The target was a ChaB family protein from an unclassified Massilia: MPYRSISELPPKVRASLPQYAHETYQQVFNEAWDQYADRGEAREQSAHLLAWKTAVKRKYRKNEETGDWEPAG

The starting nanobody, numbered sequentially, was: QVQLVESGGGSVQPGESLRLSCQASGRDFFDMSMAWYRQAPGKQRELVARIDFLDSTKYGDSAWGRFTISRDNTRNTVYLQMTSLNVEDTAVYYCNGRLVILGPNPYVIDYWGRGTQVTVSS

The predicted pose of the binder on its target:
């Protein structure tokens, strides 16, 4: 089911990503959920995985000198 | 290729506890949905518990309230803590790993371990 608000996101998403990444996660998940309507049991896991990878890659990058994650861009 | 190896099975008396472990080798453990299934002689294989990469869990009817699935991504390991065991829990327990391959048409690959025997008897 698509998420109606950020508060409905899985606890690990809310705890592991900064608040501004939560909106990206929700948007990507909901779009992927609709796109994957015919994927059966793969639908939910695929939408979560895409949303997670997008929110992490788009919002953060690893600083190679410090090892810390920092905002991209 | 992912390989799954179960351990922790054995013989116990009713009411006792066991913890099963499944060690995954290979890549992509974080991305996988991990599960325990079991099969008793003469019965169909059934889901016991599943945990996805976001730590969301689902339990089969046979496990409700007695078993706990957990995962440790630093050790590439999934666990099944079983308590209050009874004779009906006697079965071979199998580790399953489900990997989604992303793309325009996502699909899944299931990996299975060889199983570990759990025997509950007086």
């Amino acid at each position: 089911m698509p998420y109606r608000s950020i508060s409905e996101l899985p606890p690990k998403v809310r705890a592991s990503l900064p608040q501004y990444a939560h909106e990206t996660y929700q948007q990507v998940f909901n779009e992927a959920w609709d796109q994957y309507a015919d994927r059966g049991e793969a639908r939910e896991q695929s939408a979560h995985l895409l949303a997670w990878k997008t929110a992490v890659k788009r919002k953060y990058r690893k600083n190679e000198e410090t090892g810390d994650w920092e905002p991209a861009g | 290729q992912v390989q799954l190896v179960e351990s922790g099975g054995g013989s116990v008396q009713p009411g006792e506890s066991l913890r099963l472990s499944c060690q995954a080798s290979g890549r992509d453990f974080f991305d996988m949905s991990m599960a325990w299934y079991r099969q008793a002689p003469g019965k169909q294989r059934e889901l016991v518990a599943r945990i996805d990469f976001l730590d969301s869990t689902k339990y089969g009817d046979s496990a409700w309230g007695r078993f706990t699935i957990s995962r440790d991504n630093t050790r590439n390991t999934v666990y099944l803590q079983m308590t209050s065991l009874n004779v009906e829990d006697t079965a071979v327990y199998y580790c399953n790993g489900r990997l989604v391959i992303l793309g325009p048409n996502p699909y899944v690959i299931d990996y299975w371990g060889r199983g570990t025997q759990v025997t509950v008897s007086s």

All structures and outcomes were computed rather than measured, with each substitution judged by how a prediction model scored the interface.

The first design combined F53Q in CDR2 with P106M in CDR3, and the predicted effect was negative. In the starting nanobody, which served as the template, Phe53 lay against the target's His48, Leu49 and Trp52 and made a backbone hydrogen bond to its Lys12, while Pro106 rested on target Tyr36, Arg39 and Ser46. The variant could not be placed reliably on the target. Losing either the aromatic ring or the proline's rigidity may have been responsible.

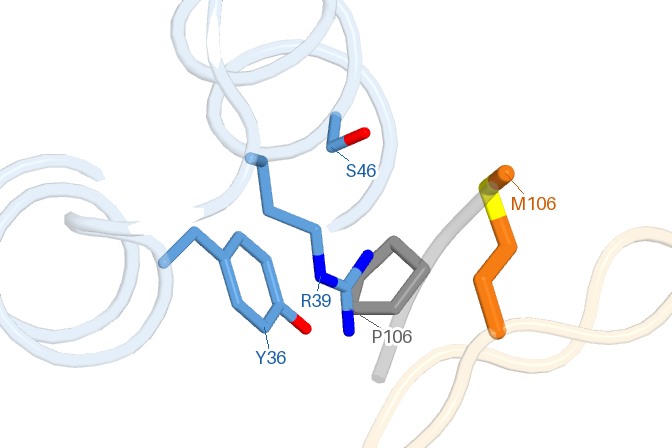
P106M is shown beside target Tyr36, Arg39 and Ser46, with the old side chain gray, the new one orange and target residues blue. Here and below, any dashes link polar atoms that lie close in one sampled model; the text goes by what most predictions agree on, which may be fewer bonds.

R98D with V100L, both in CDR3, was inferior by the score. The binder's Arg98 had formed a salt bridge with target Glu41 and a backbone hydrogen bond to Gln45, and Val100 had sat against the target helix at Gln45 and Ser46. No dependable binding mode emerged. An aspartate would be expected to repel Glu41, although its effect could not be separated from the leucine's.

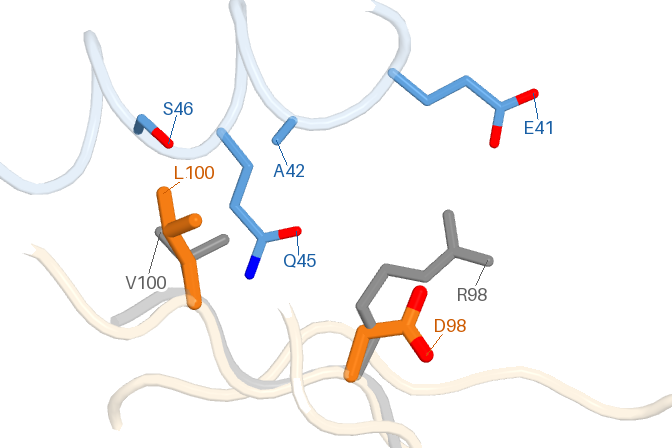
R98D and V100L are overlaid on the template's pose near target Glu41, Ala42, Gln45 and Ser46.

V100L alone was predicted to weaken binding. The position of the nanobody was again uncertain, so one extra carbon was enough to unsettle the model. The compact, branched valine probably fitted against target Gln45 and Ser46 in a way the longer leucine could not.

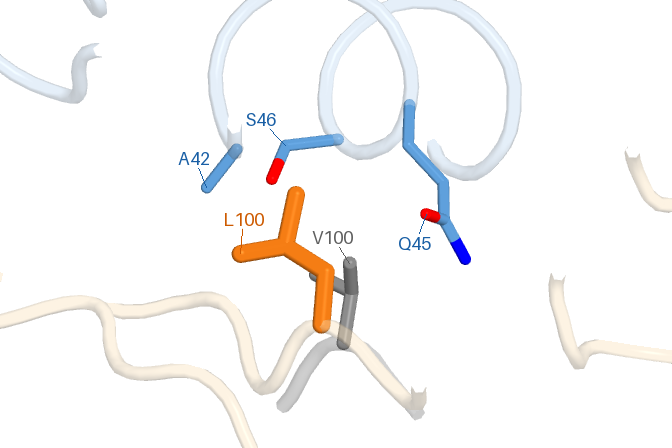
V100L is overlaid on the template's pose near target Ala42, Gln45 and Ser46.

Pairing F53P with L54V in CDR2 had a negative predicted effect. The binder's Leu54 had nestled among target Pro10, Lys12, Val13, His48 and Trp52, sharing the two aromatic residues with its neighbour Phe53. The new contacts could not be read with confidence, but both replacements were smaller and presumably covered less of this largely nonpolar patch. Proline might also have distorted the loop.

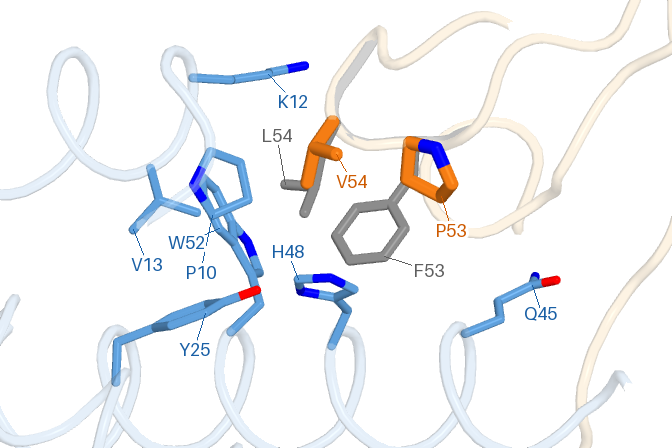
F53P and L54V are overlaid on the template's pose near target Pro10, Lys12, Val13, His48 and Trp52.

With F30S, in CDR1, the score was essentially unchanged. The binder's Phe30 had leaned on target Trp52, whereas serine found no lasting partner, which suggested that the phenylalanine contact was worth little. The starting sequence remained the template.

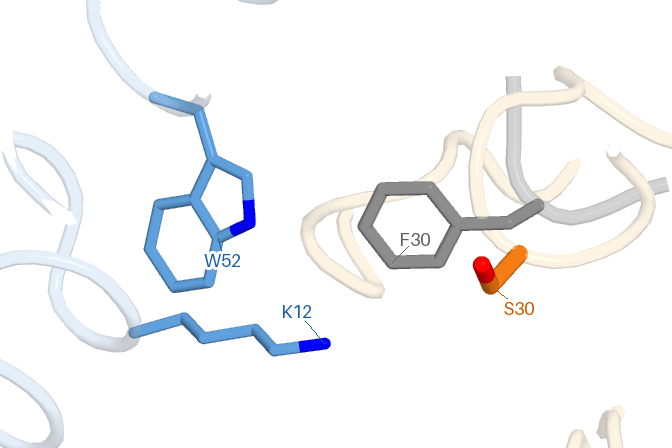
F30S is shown with target Lys12 and Trp52.

A design carrying L102M and P106H scored as inferior to the template. In CDR3, Leu102 had lain along the target helix across Ser46, Leu49, Leu50 and Lys53, and Pro106 had met the same Ser46. The model gave no trustworthy arrangement for the variant. A more flexible side chain at 102 and a less constrained backbone at 106 could each have loosened this fit.

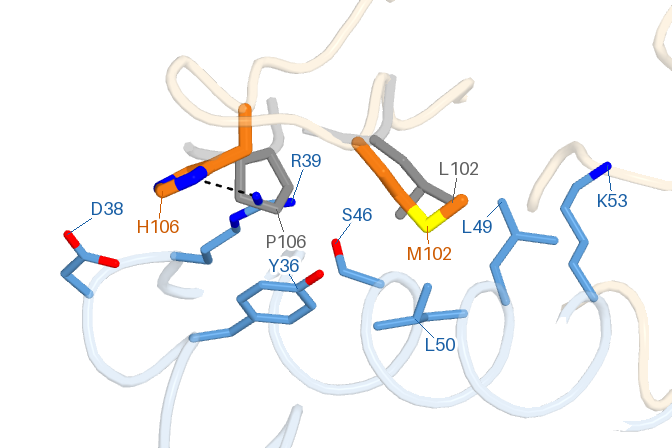
L102M and P106H are shown with target Tyr36, Arg39, Ser46, Leu49, Leu50 and Lys53.

At the same two positions, L102H and P106W were predicted to weaken binding. With the complex poorly defined, the explanation was tentative: histidine brought polarity to a position facing target Leu49 and Leu50, and tryptophan may have been too bulky for the proline's place by target Tyr36 and Arg39.

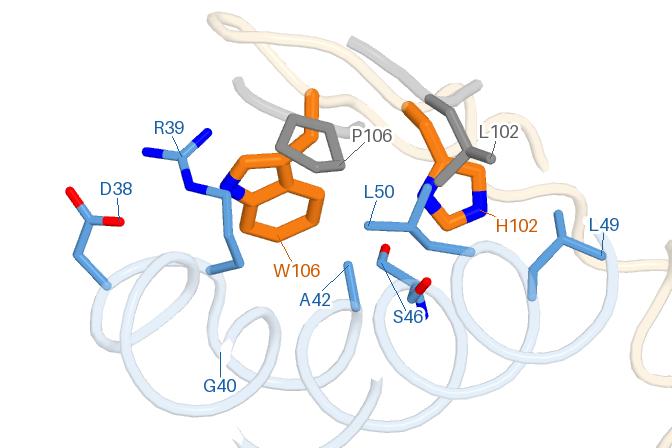
L102H and P106W are overlaid on the template's pose near target Arg39, Ser46, Leu49 and Leu50.

For D31T together with V100L, the predicted effect was negative. Asp31, in CDR1, had touched target Leu49 and formed a salt bridge with Lys53, and the variant had no convincing placement. Since V100L had already done similar harm alone, this design said little about threonine at 31.

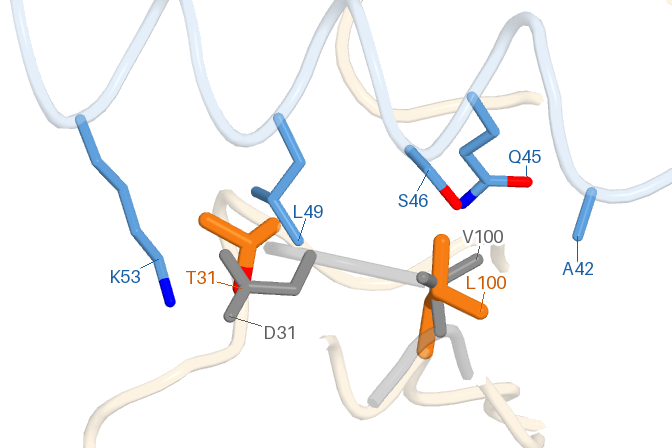
D31T and V100L are shown with target Gln45, Ser46, Leu49 and Lys53.

L54F plus P106E came out inferior by the score. Its geometry was too uncertain to assign contacts. Phenylalanine may have crowded the leucine's site between target Pro10, Val13, His48 and Trp52. Glutamate might in principle have paired with target Arg39, but it also removed the proline ring that had rested there.

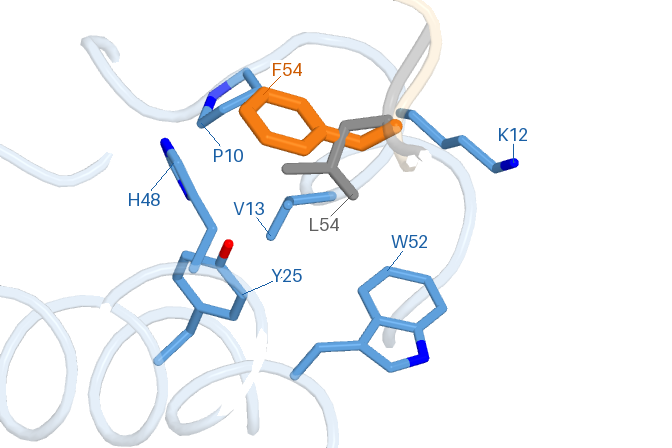
L54F is overlaid on the template's pose near target Pro10, Val13, Tyr25, His48 and Trp52.

S33T in CDR1 and N105Q in CDR3 together had a positive predicted effect. The binder's Ser33 had only grazed target Gln45, whereas Thr33 made a hydrogen bond to it, perhaps because the added methyl group helped orient the hydroxyl. Gln105, like the asparagine before it, merely brushed target Arg39. The contacts pointed toward the threonine, though neither substitution was tested alone. Both were carried into the new template.

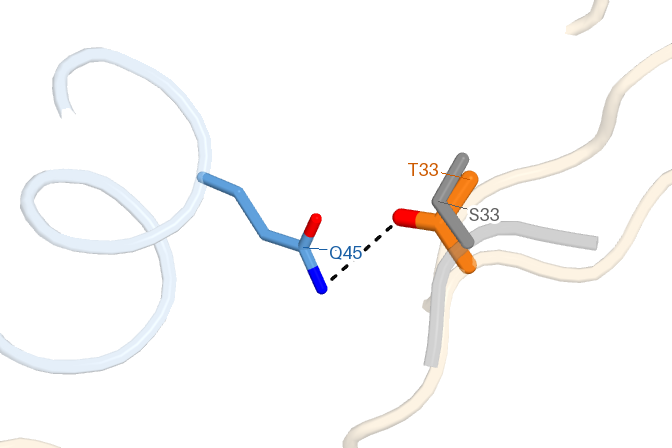
S33T is shown with target Gln45.

Adding D31S and V108Y was predicted to strengthen binding greatly. In CDR3, Val108 had contacted only target Ala42. Tyrosine kept that contact and also reached Glu41, lying against it and forming a hydrogen bond, as a ring tipped with a hydroxyl is well suited to do. The binder's Ser31 stayed on target Leu49 but gave up the aspartate's salt bridge to Lys53 and the backbone hydrogen bond to Gln45 that it had made in this template.

Nearby, the binder's Asp52 moved against target Gln45 and hydrogen bonded to it, while Thr33 and Arg98 lost their bonds to that residue and Leu54 slipped off target Lys12. The gain could not be divided between the two substitutions, but the Lys53 salt bridge was evidently dispensable here. This design became the template.

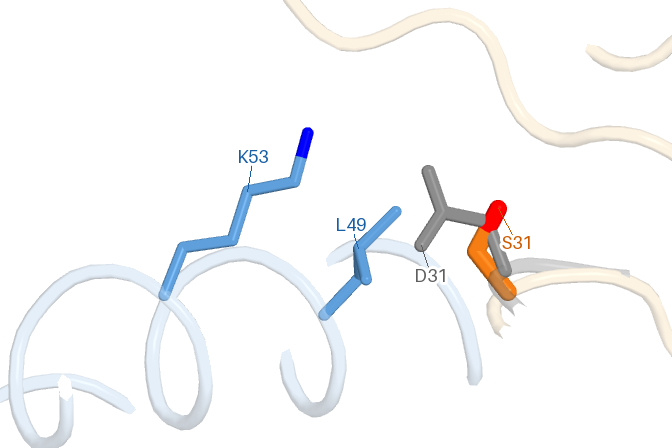
D31S is shown with target Leu49 and Lys53.

F30W, made on that background, was superior by the score. Where the binder's Phe30 had reached only target Trp52, the larger indole spanned Leu49, Trp52 and Lys53. Target Gln45 also changed partners, leaving the binder's Asp52 and regaining a hydrogen bond with Thr33 and backbone hydrogen bonds with residues 31 and 98. Taken with the neutral F30S, this suggested that position 30 paid off only when its side chain was broad enough to lie across the helix. Trp30 joined the template.

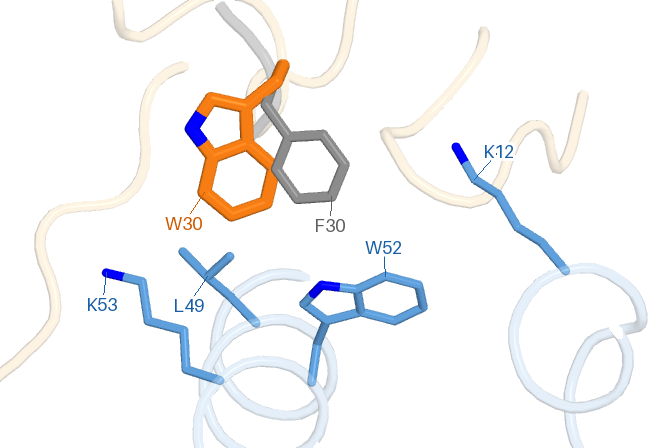
F30W is shown with target Lys12, Leu49, Trp52 and Lys53.

The predicted effect of W30F combined with V100L was strongly negative. The binder's residue 30 shrank back to touching target Trp52 alone, while Leu100 kept the valine's contacts with target Gln45 and Ser46 and added Leu49. The hydrogen bonds linking the binder's Ser31, Thr33 and Arg98 to Gln45 disappeared, and new ones from Asp52 to target Gln45 and, through backbone, from Pro104 to target Arg39 did not compensate. Given the earlier single substitutions, both changes probably contributed.

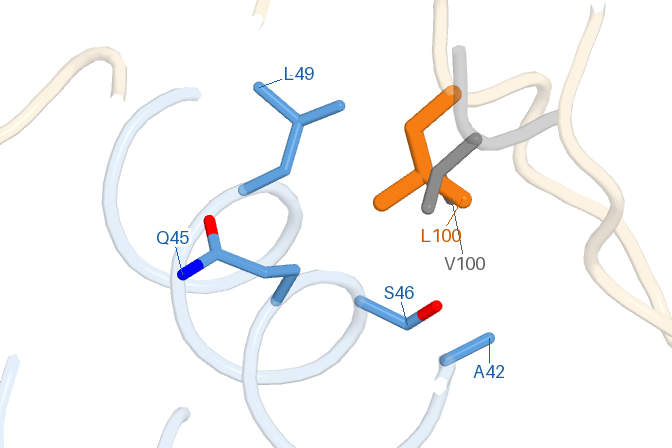
V100L is shown with target Ala42, Gln45, Ser46 and Leu49.

L54F with L102F was predicted to weaken binding severely. In the template, Leu54 had fitted among target Pro10, Val13, His48 and Trp52, and Leu102 against target Ser46, Leu49 and Leu50. With both replaced, the model no longer settled on a credible complex. Hydrophobicity was preserved, so the likelier problem was the size and flatness of the ring at one or both sites.

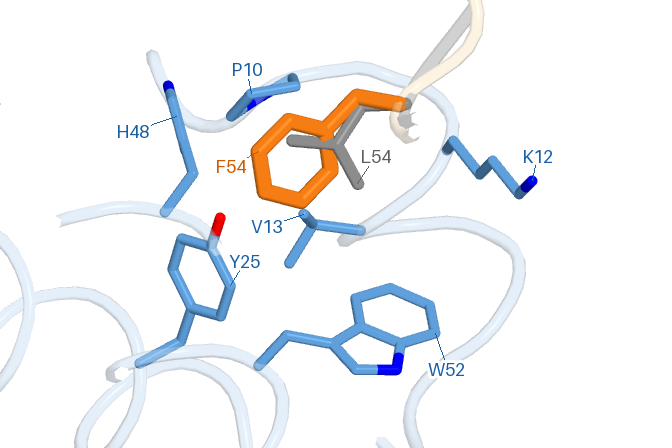
L54F is overlaid on the template's pose near target Pro10, Val13, Tyr25, His48 and Trp52.

By the score, the single substitution F53W was inferior. Tryptophan retained the phenylalanine's contacts with target His48, Leu49 and Trp52 and the backbone hydrogen bond to Lys12, and it gained a hydrogen bond to Gln45, as did the binder's Asp52. In CDR1, however, Ser31 and Thr33 lost their bonds to target Gln45, and Ser31 came away from Leu49. The larger ring seemed to be accommodated at the neighbouring loop's expense.

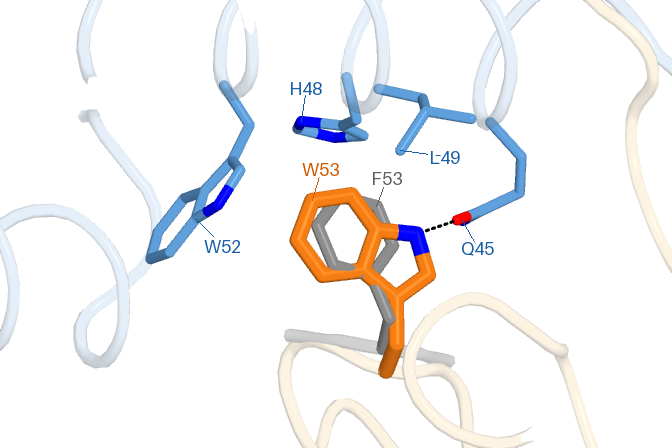
F53W is shown with target Gln45, His48, Leu49 and Trp52.

M32S and L102Q together gave a negative predicted effect. Met32, in CDR1, had only skimmed target Gln45, and serine made no consistent contact. The binder's Gln102 still touched target Leu49 and hydrogen bonded to Lys53, but it abandoned Ser46 and Leu50, and Arg98 lost its backbone bond to target Gln45. A polar contact was plausibly a poor exchange for the leucine's packing, although Met32 might also have supported its own loop.

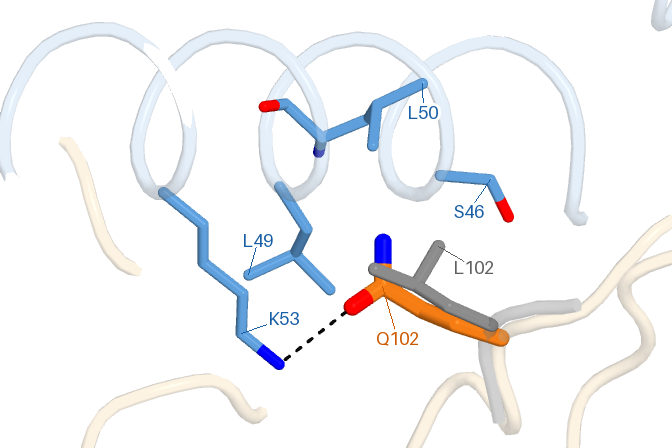
L102Q is shown with target Ser46, Leu49, Leu50 and Lys53.

V100S was predicted to weaken binding. Valine had sat firmly on target Gln45 and Ser46, whereas serine made only glancing contact with those residues and Leu49. As leucine had also been unfavorable, the site appeared to call for a nonpolar side chain of about valine's size and shape.

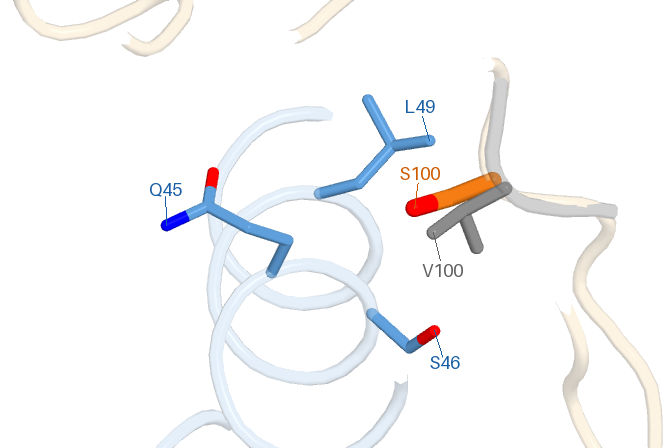
V100S is shown with target Gln45, Ser46 and Leu49.

The best design overall was the template carrying F30W, D31S, S33T, N105Q and V108Y: QVQLVESGGGSVQPGESLRLSCQASGRDFWSMTMAWYRQAPGKQRELVARIDFLDSTKYGDSAWGRFTISRDNTRNTVYLQMTSLNVEDTAVYYCNGRLVILGPQPYYIDYWGRGTQVTVSS

It was far superior to the starting nanobody by the score, although its interface was predicted with only moderate confidence.

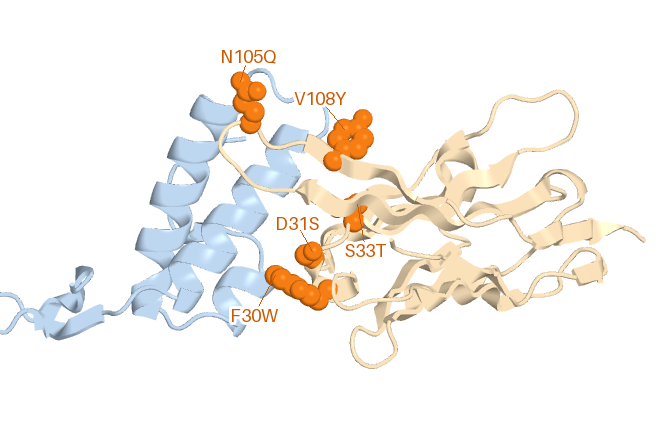
The whole final complex is shown with the target pale blue, the binder pale orange and the side chains that differ from the start as orange spheres.

Against this target, the predictions favored a binder that covered the helical face from His48 to Lys53 with closely fitted nonpolar side chains: a broad tryptophan at binder position 30, phenylalanine at 53, and leucines at 54 and 102. Beside these, they preferred a compact valine at 100 against target Gln45 and Ser46, and retained proline at 106 against target Tyr36 and Arg39. Among polar contacts, the best model had small residues at 31 and 33, serine and threonine, joining Arg98 in hydrogen bonds around target Gln45. Arg98 and Tyr108 both engaged target Glu41, and the binder's Asp55, which was never varied, paired with target Lys12.

The predictions disfavored lengthening or shrinking Val100 and enlarging Phe53, even when the larger residue added a contact. Every design that replaced Leu54, Arg98, Leu102 or Pro106 also scored lower, though these were only changed in pairs, so the case for keeping each was less direct. Extra bulk was best placed at positions 30 and 108, where the original side chain had reached just one target residue.